# An antibody Fv against a DUF3077 protein

The starting design was an antibody Fv set against a helical surface of a DUF3077 domain-containing protein from Pseudomonadaceae. All structures and effects described here are model predictions, plausible but untested by experiment.

Target sequence, possibly a single domain: MTAPIKTAVCPIDTYDHLTQARQILHWVEAVNWAAQEAKKAGFEHRASSLVNLGQYLADDWANHFDCQAEQLANAHGLNK

Starting design: VH: QVQLLESGAVLARPGTSVKISCKASGFNFTRYWIHWVKQRPGQGLEWIGGNKLKKGITMYDPKFQGRVTITADTSTSTVFMELSSLRSEDTAVYYCARLQHPSFQYWGQGTLVTVSS VL: DIQMTQSPSSLSASVGDRVTITCKASQDVFIALSWYQQKPEKAPKSLIYYIDNLADGVPSRFSGSGSGTDYTLTISSLQPEDFATYYCLQFFGASWTFGGGTKVEIK

A model of the two together, with the target as the first chain:
Amino acid sequence: MTAPIKTAVCPIDTYDHLTQARQILHWVEAVNWAAQEAKKAGFEHRASSLVNLGQYLADDWANHFDCQAEQLANAHGLNK
Amino acid sequence: QVQLLESGAVLARPGTSVKISCKASGFNFTRYWIHWVKQRPGQGLEWIGGNKLKKGITMYDPKFQGRVTITADTSTSTVFMELSSLRSEDTAVYYCARLQHPSFQYWGQGTLVTVSS
Amino acid sequence: DIQMTQSPSSLSASVGDRVTITCKASQDVFIALSWYQQKPEKAPKSLIYYIDNLADGVPSRFSGSGSGTDYTLTISSLQPEDFATYYCLQFFGASWTFGGGTKVEIK
Repeated sequence: MTAPIKTAVCPIDTYDHLTQARQILHWVEAVNWAAQEAKKAGFEHRASSLVNLGQYLADDWANHFDCQAEQLANAHGLNK
Repeated sequence: QVQLLESGAVLARPGTSVKISCKASGFNFTRYWIHWVKQRPGQGLEWIGGNKLKKGITMYDPKFQGRVTITADTSTSTVFMELSSLRSEDTAVYYCARLQHPSFQYWGQGTLVTVSS
Repeated sequence: DIQMTQSPSSLSASVGDRVTITCKASQDVFIALSWYQQKPEKAPKSLIYYIDNLADGVPSRFSGSGSGTDYTLTISSLQPEDFATYYCLQFFGASWTFGGGTKVEIK
């Protein structure tokens, strides 16, 4: 395996990725909390919808970060 | 570049079926939700359903449940929507779209289906 | 089923005007709301996702706001290229619902 060609990581891009990740984690926390509260209050359909939204949100952003990580790995030779 | 290319316009008779294709390029389509949206002439947008192959999940709007089938062929990177028992109100443009940040950020050009009596 | 009532159904405005479009949901949709622009004979284009996040390439004159059942798309200074129909979409429920659309005409 040849040594990867390393390029500088842009601090602005890194800041943006970290703030995106923080925002998503706050949303997942809020949705999960709302789902627990709905369940405690006996609102089963609402609780189920909130659980589904949380799963959808997590899946969407996990896929987003997977794609960004793949792009970064390819650009910097970090290997699969 | 992310692209979704739909099949050409179709003229169909009532009671028959139509199968529309949506060919994906520039991305691994199995990792994304691909949805279908209907638009009757001069009218608004209507969600039909969607599929994500990696999850093995398909969603359909109840109004289309039983008449619509969404499938895919990974070897050709193509998603299909089949609509059966066609009626005059099925005359519409049908869009495929890729979901990202639960919004439809990439759209096909649309497929006009004309159902004539 | 979650109903989305979009208003107005059409409006006319001058270049430079502030335009406000609203969507009212029949129940709380949390962050599960997005906005689209569609020009004649073209596929829709994403404007805003998760209530107030601008899609890539969307000018900053577009903004979204709202919570619970009431959501707003605002164009702060209308431009000639903003002549289009605008749709909201809820994706909270098992069935996803677009608003009826708002046609914006430039005068």

Binder residues are marked HC (heavy chain) or LC (light chain) and numbered sequentially along each chain, not by an antibody scheme.

The light chain covered a hydrophobic patch that included target W27, L50, L53 and L57. HC W33, HC L99, HC P102 and LC W96 gathered around target Y56, while HC R31, HC K52 and HC K55 formed salt bridges with nearby acidic residues. Each new design was compared with the working design, the best so far, which at first was this one.

## The polar edge and the hydrophobic patch

With HC Y32→R, computed binding went down. The tyrosine had only grazed target N63 and C67, and the model could not place the variant reliably, so contacts did not explain the drop.

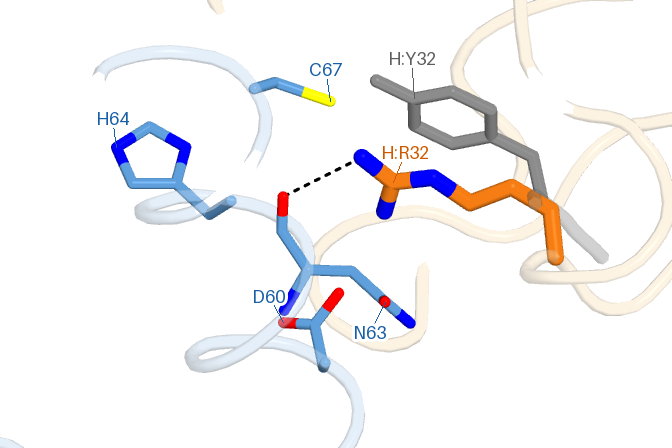
HC Y32→R near target D60, N63, H64 and C67, with the old side chain gray, the new one orange and the target blue. These views use one predicted model apiece and draw its polar contacts as dashes; the description keeps to bonds found in a majority of the models.

A design combining HC K55→H, HC L99→Y and LC F30→W was predicted to bind worse. The lysine had formed a salt bridge with target D59, the leucine had touched target Y56, and the phenylalanine had rested on target A34, R46 and L50. Lost charge or added bulk could have been responsible, but the new pose was uncertain.

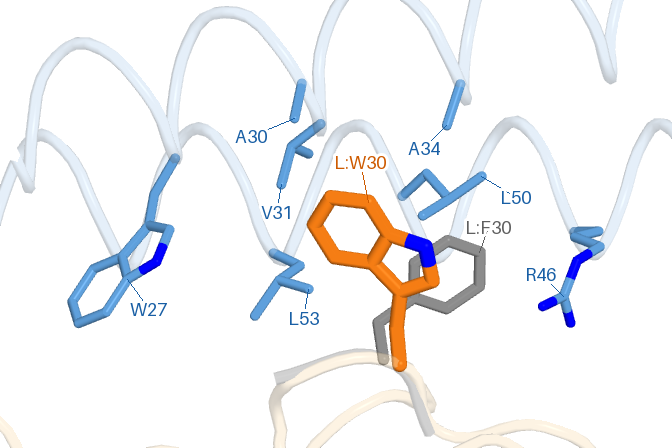
LC F30→W among target W27, A30, V31, A34, R46, L50 and L53.

Pairing LC Y50→E with LC F92→V left predicted affinity about level. The tyrosine had lain against target W27, L57 and W61 and hydrogen-bonded to target D60, and the phenylalanine had covered target S49, L50 and L53. No dependable pose showed why losing both rings cost so little, and neither substitution was kept.

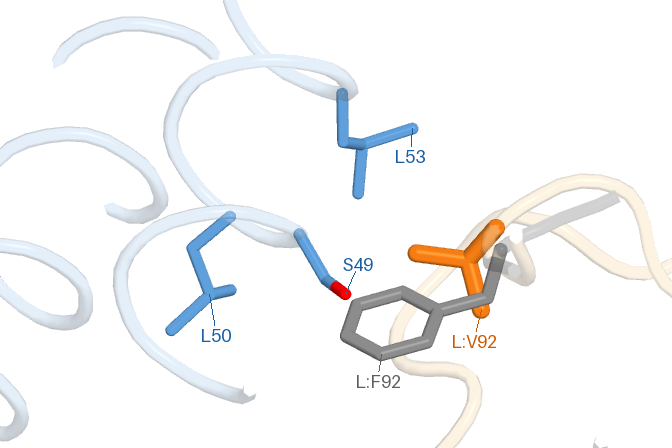
LC F92→V, laid onto the earlier design's pose, with target S49, L50 and L53.

LC D28→N with LC F30→G was predicted to weaken binding. The aspartate had formed a salt bridge with target R46, beside the phenylalanine's hydrophobic contacts. Glycine offers no side chain to replace that ring, a plausible cause, although the pose was unresolved and both positions had changed.

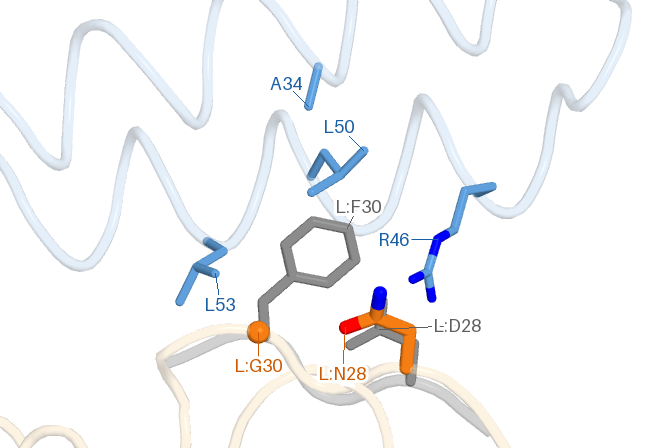
LC F30→G and LC D28→N with target A34, R46, L50 and L53.

HC R31→I, HC L99→M and LC N53→K together made little difference to computed binding and were set aside. Isoleucine gave up the arginine's salt bridges to target D66 and E70, but its backbone hydrogen-bonded to target N63. Methionine only brushed target Y56, and lysine skimmed target Q23 and W27. Those salt bridges may have contributed little, as exposed ones often do.

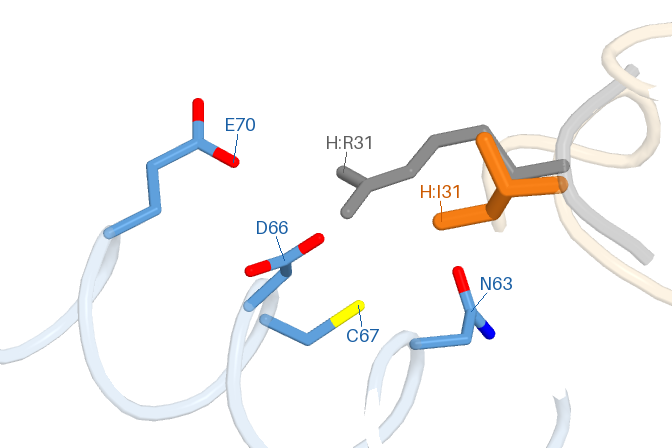
HC R31→I with target N63, D66, C67 and E70.

On its own, LC Y50→E came out behind in the prediction. It put a carboxylate where a ring had met hydrophobic residues and the acidic target D60, which seemed a poor match. However, no trustworthy pose emerged, and the same substitution had been tolerated alongside LC F92→V, so its cost appeared to depend on context.

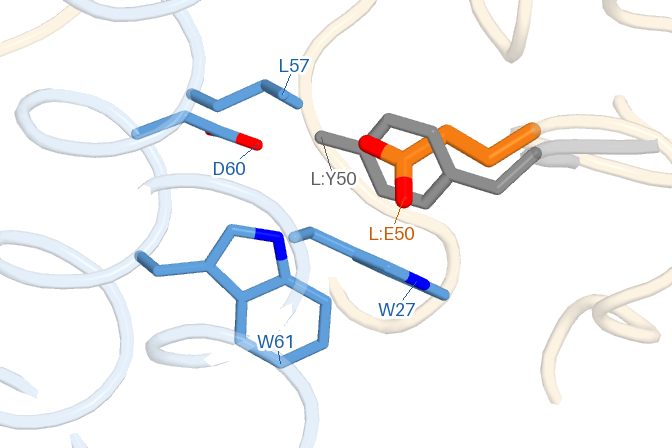
LC Y50→E with target W27, L57, D60 and W61.

Predicted affinity fell with HC Y32→G and LC F92→R. The first removed a marginal contact, and the second brought charge to a site facing target L50 and L53. That mismatch may have mattered, but the effects could not be separated and the placement was doubtful.

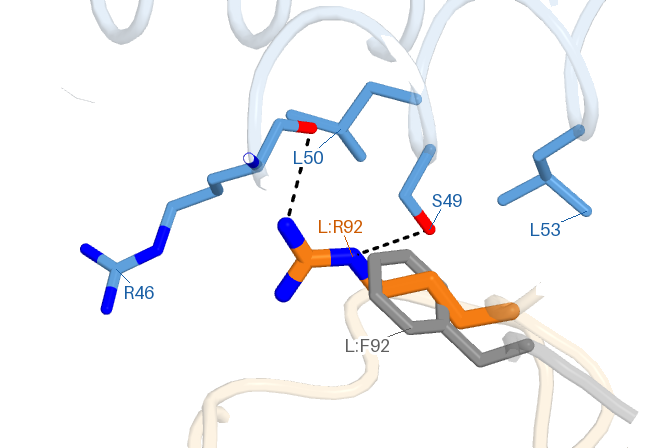
LC F92→R with target R46, S49, L50 and L53.

LC D28→Y was predicted to bind about as well as the working design and was not adopted. Its pose was unclear, but tyrosine cannot form a salt bridge with target R46, which suggested that this charge pair was dispensable.

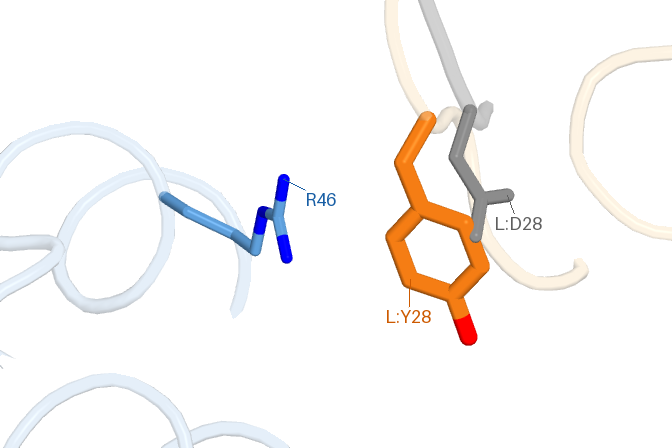
LC D28→Y beside target R46.

## CDR-H3 and the neighboring loops

HC P102→L was predicted to bind far better and became the working design. Proline had sat against target Y56 and D60, whereas leucine reached target L57. Its longer hydrophobic side chain, or its freer backbone, probably suited the patch better. The gain came even though LC D28 lost its salt bridge and LC Y50 exchanged its hydrogen bond with target D60 for one with target W61.

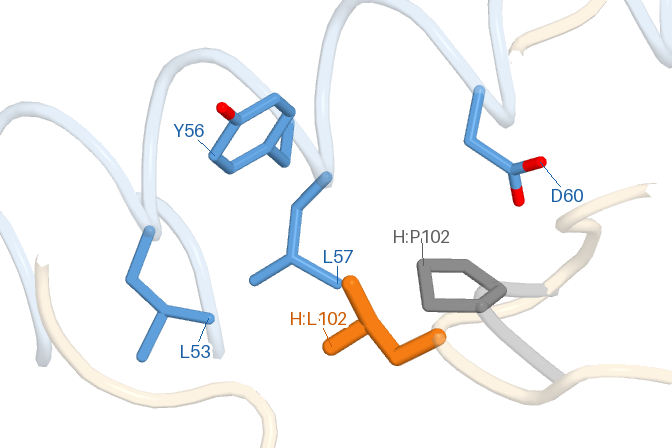
HC P102→L with target L53, Y56, L57 and D60.

Computed binding dropped steeply with HC Y32→V, LC F30→K and LC Y50→H. Neither valine nor lysine held a lasting contact. Histidine stayed against target W27 and W61 but lost target L57 and the hydrogen bond. LC F92 also left target L50 and L53, and new contacts from HC M59 and LC F91 evidently did not compensate. Poorer coverage of the hydrophobic patch was the likely cause.

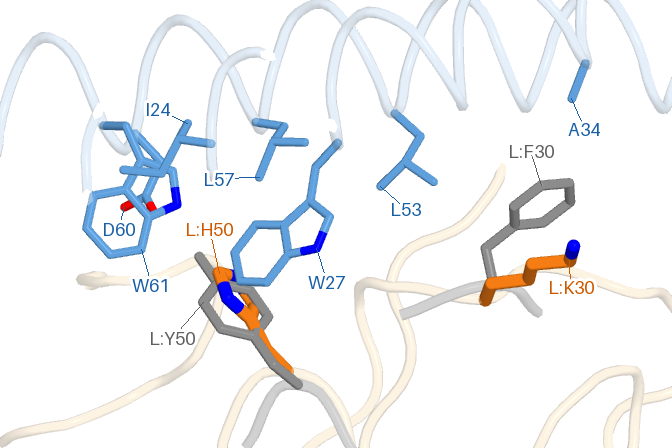
LC Y50→H and LC F30→K with target I24, W27, A34, L53, L57, D60 and W61.

HC K52→R left the prediction essentially unchanged and was not retained. Arginine kept the salt bridge to target D59, so either positive side chain seemed to serve. Elsewhere, LC D28 regained its salt bridge and HC R31 met target C67, while HC K55 lost its packing against target D59.

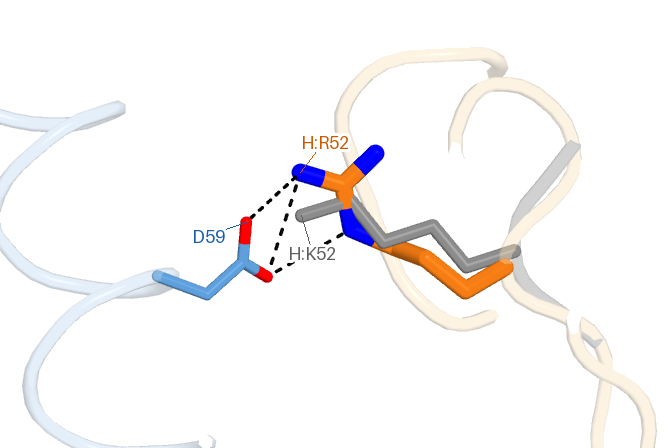
HC K52→R facing target D59.

HC L102→H was predicted to bind worse. Histidine leaned on target Y56 instead of L57, and LC Y50 lost its hydrogen bond to target W61. A polar ring apparently filled this site less well than leucine, even with added contacts to target R46 and C67.

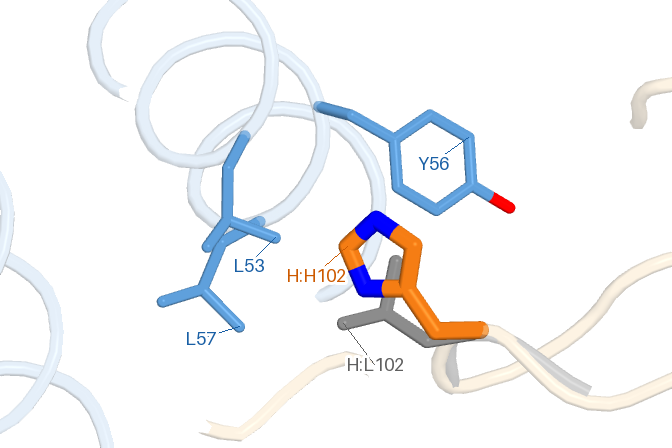
HC L102→H with target L53, Y56 and L57.

## Around target Y56

Predicted affinity rose with HC L99→D and LC W96→G, and both entered the working design. The leucine had by then lost steady contact with the target, whereas aspartate touched target Y56 and hydrogen-bonded to it. Glycine gave up the tryptophan's contact with that ring, but the backbones of HC H101 and HC L102 gained hydrogen bonds to it. Removing bulk may have let target Y56 settle among polar partners, though neither substitution was tested alone.

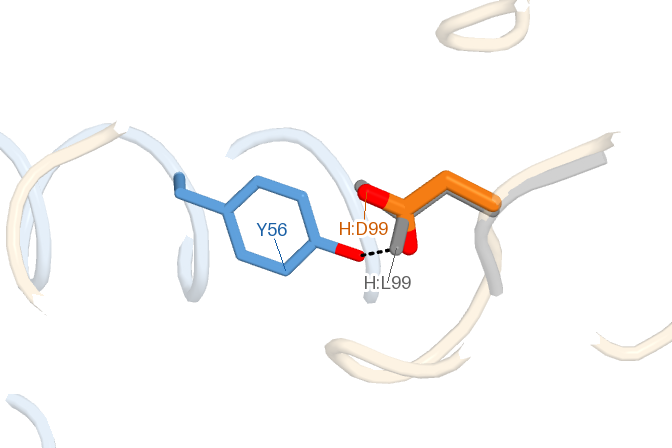
HC L99→D beside target Y56.

HC W33→V with LC F30→R came out far behind in the prediction. The tryptophan had flanked target Y56, and the phenylalanine now spanned target V31, A34, L50 and L53. The variant could not be positioned with confidence, but a small valine and a charged arginine were presumably poor replacements for these rings.

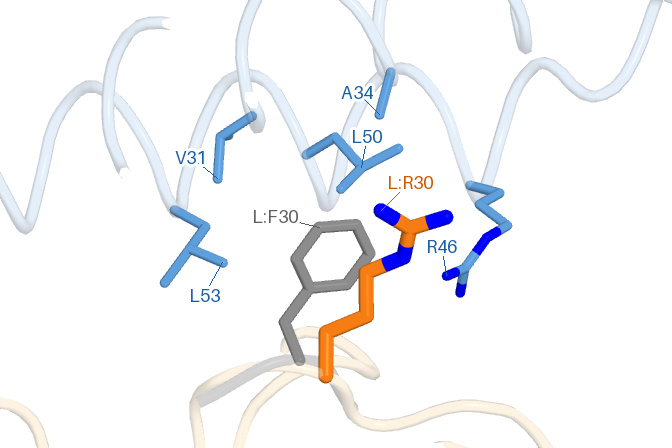
LC F30→R, laid onto the earlier design's pose, with target V31, A34, R46, L50 and L53.

Combining HC D99→T, HC L102→N and LC D28→A was predicted to weaken binding greatly. The aspartate in CDR-H3 had hydrogen-bonded to target Y56, and the leucine had nestled against target L53 and Y56. LC D28 had bonded to target R46 through its backbone, which alanine could also offer. The CDR-H3 changes were therefore the likelier cause, though no reliable pose confirmed this.

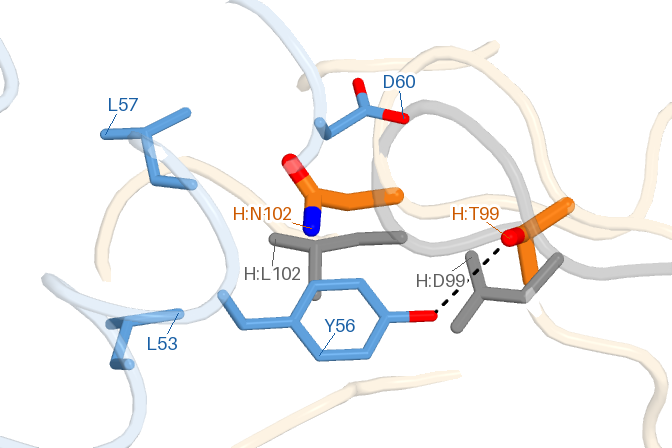
HC L102→N and HC D99→T with target L53, Y56, L57 and D60.

Computed binding went down with HC W33→R. Arginine still lay against target Y56, but HC K55 lost both its packing and its salt bridge with target D59. The tryptophan may have helped to position its neighbors as well as supplying a broad aromatic surface.

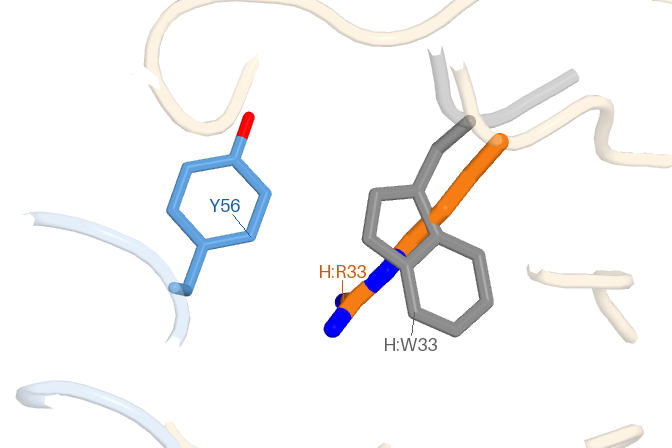
HC W33→R beside target Y56.

The design with HC Q100→S and HC L102→A was predicted to bind worse. Serine, like glutamine, made only glancing contacts. Alanine preserved the packing and backbone hydrogen bond with target Y56 but fell short of target L53, again suggesting a need for hydrophobic reach at this position.

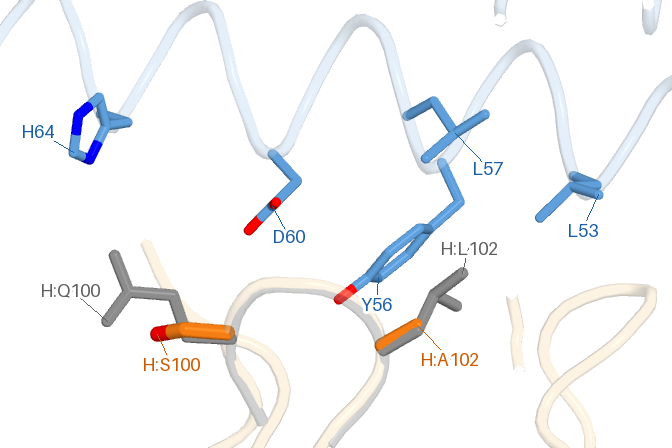
HC L102→A and HC Q100→S with target L53, Y56, L57, D60 and H64.

HC K52→R, HC S103→R and LC A94→V together were predicted to strengthen binding, and all were kept. HC R52 maintained the salt bridge to target D59, while HC R103, like the serine, found no stable partner. Valine reached target N52 and Y56, where alanine had made no lasting contact. HC H101 added packing with target D60 and a hydrogen bond to target H64, and LC F30 traded target L50 for W27. Since HC K52→R had earlier been neutral, valine was a plausible contributor, but its effect was not isolated.

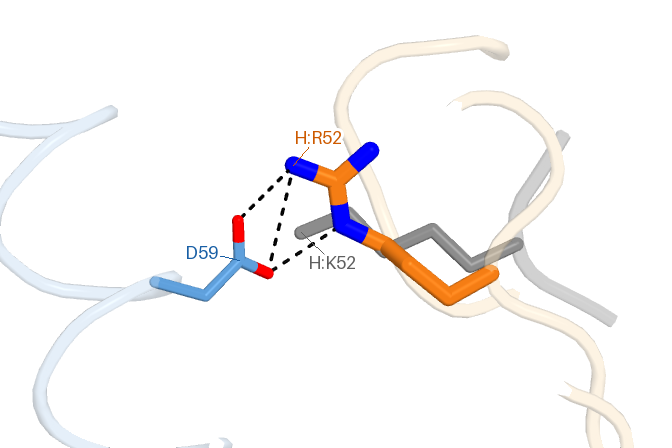
HC K52→R with target D59.

## The interface as a whole

This last design was the best overall, with a confidently modelled interface and much stronger predicted binding than the start. It carried HC K52→R, HC L99→D, HC P102→L, HC S103→R, LC A94→V and LC W96→G.

Final design: VH: QVQLLESGAVLARPGTSVKISCKASGFNFTRYWIHWVKQRPGQGLEWIGGNRLKKGITMYDPKFQGRVTITADTSTSTVFMELSSLRSEDTAVYYCARDQHLRFQYWGQGTLVTVSS VL: DIQMTQSPSSLSASVGDRVTITCKASQDVFIALSWYQQKPEKAPKSLIYYIDNLADGVPSRFSGSGSGTDYTLTISSLQPEDFATYYCLQFFGVSGTFGGGTKVEIK

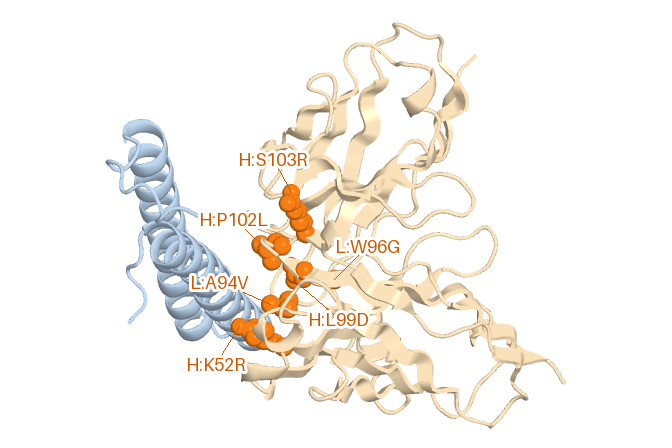
The final complex, with the target pale blue, the binder pale orange and side chains that differ from the start as orange spheres.

The predictions favored enclosing target Y56 with both packing and hydrogen bonds: aromatic HC W33, small hydrophobic LC V94, and HC D99 paired with LC G96. The clearest single gain came from leucine at HC 102, which reached toward target L53 or L57. Proline and histidine did worse there, as did designs containing alanine or asparagine.

Over the hydrophobic patch, the best design retained LC F30, LC I31, LC Y50 and LC F92. Every design that replaced LC F30 lost predicted affinity, although always with other changes present. On the polar side, positive residues at HC 52 and HC 55 met target D59, and HC H101 engaged target D60, W61 and H64. The salt bridges from LC D28 and HC R31 appeared less important.

Overall, the predictions favored keeping charge off the hydrophobic patch, leaving HC W33 and HC Y32 in place, and avoiding short or polar side chains at HC 102.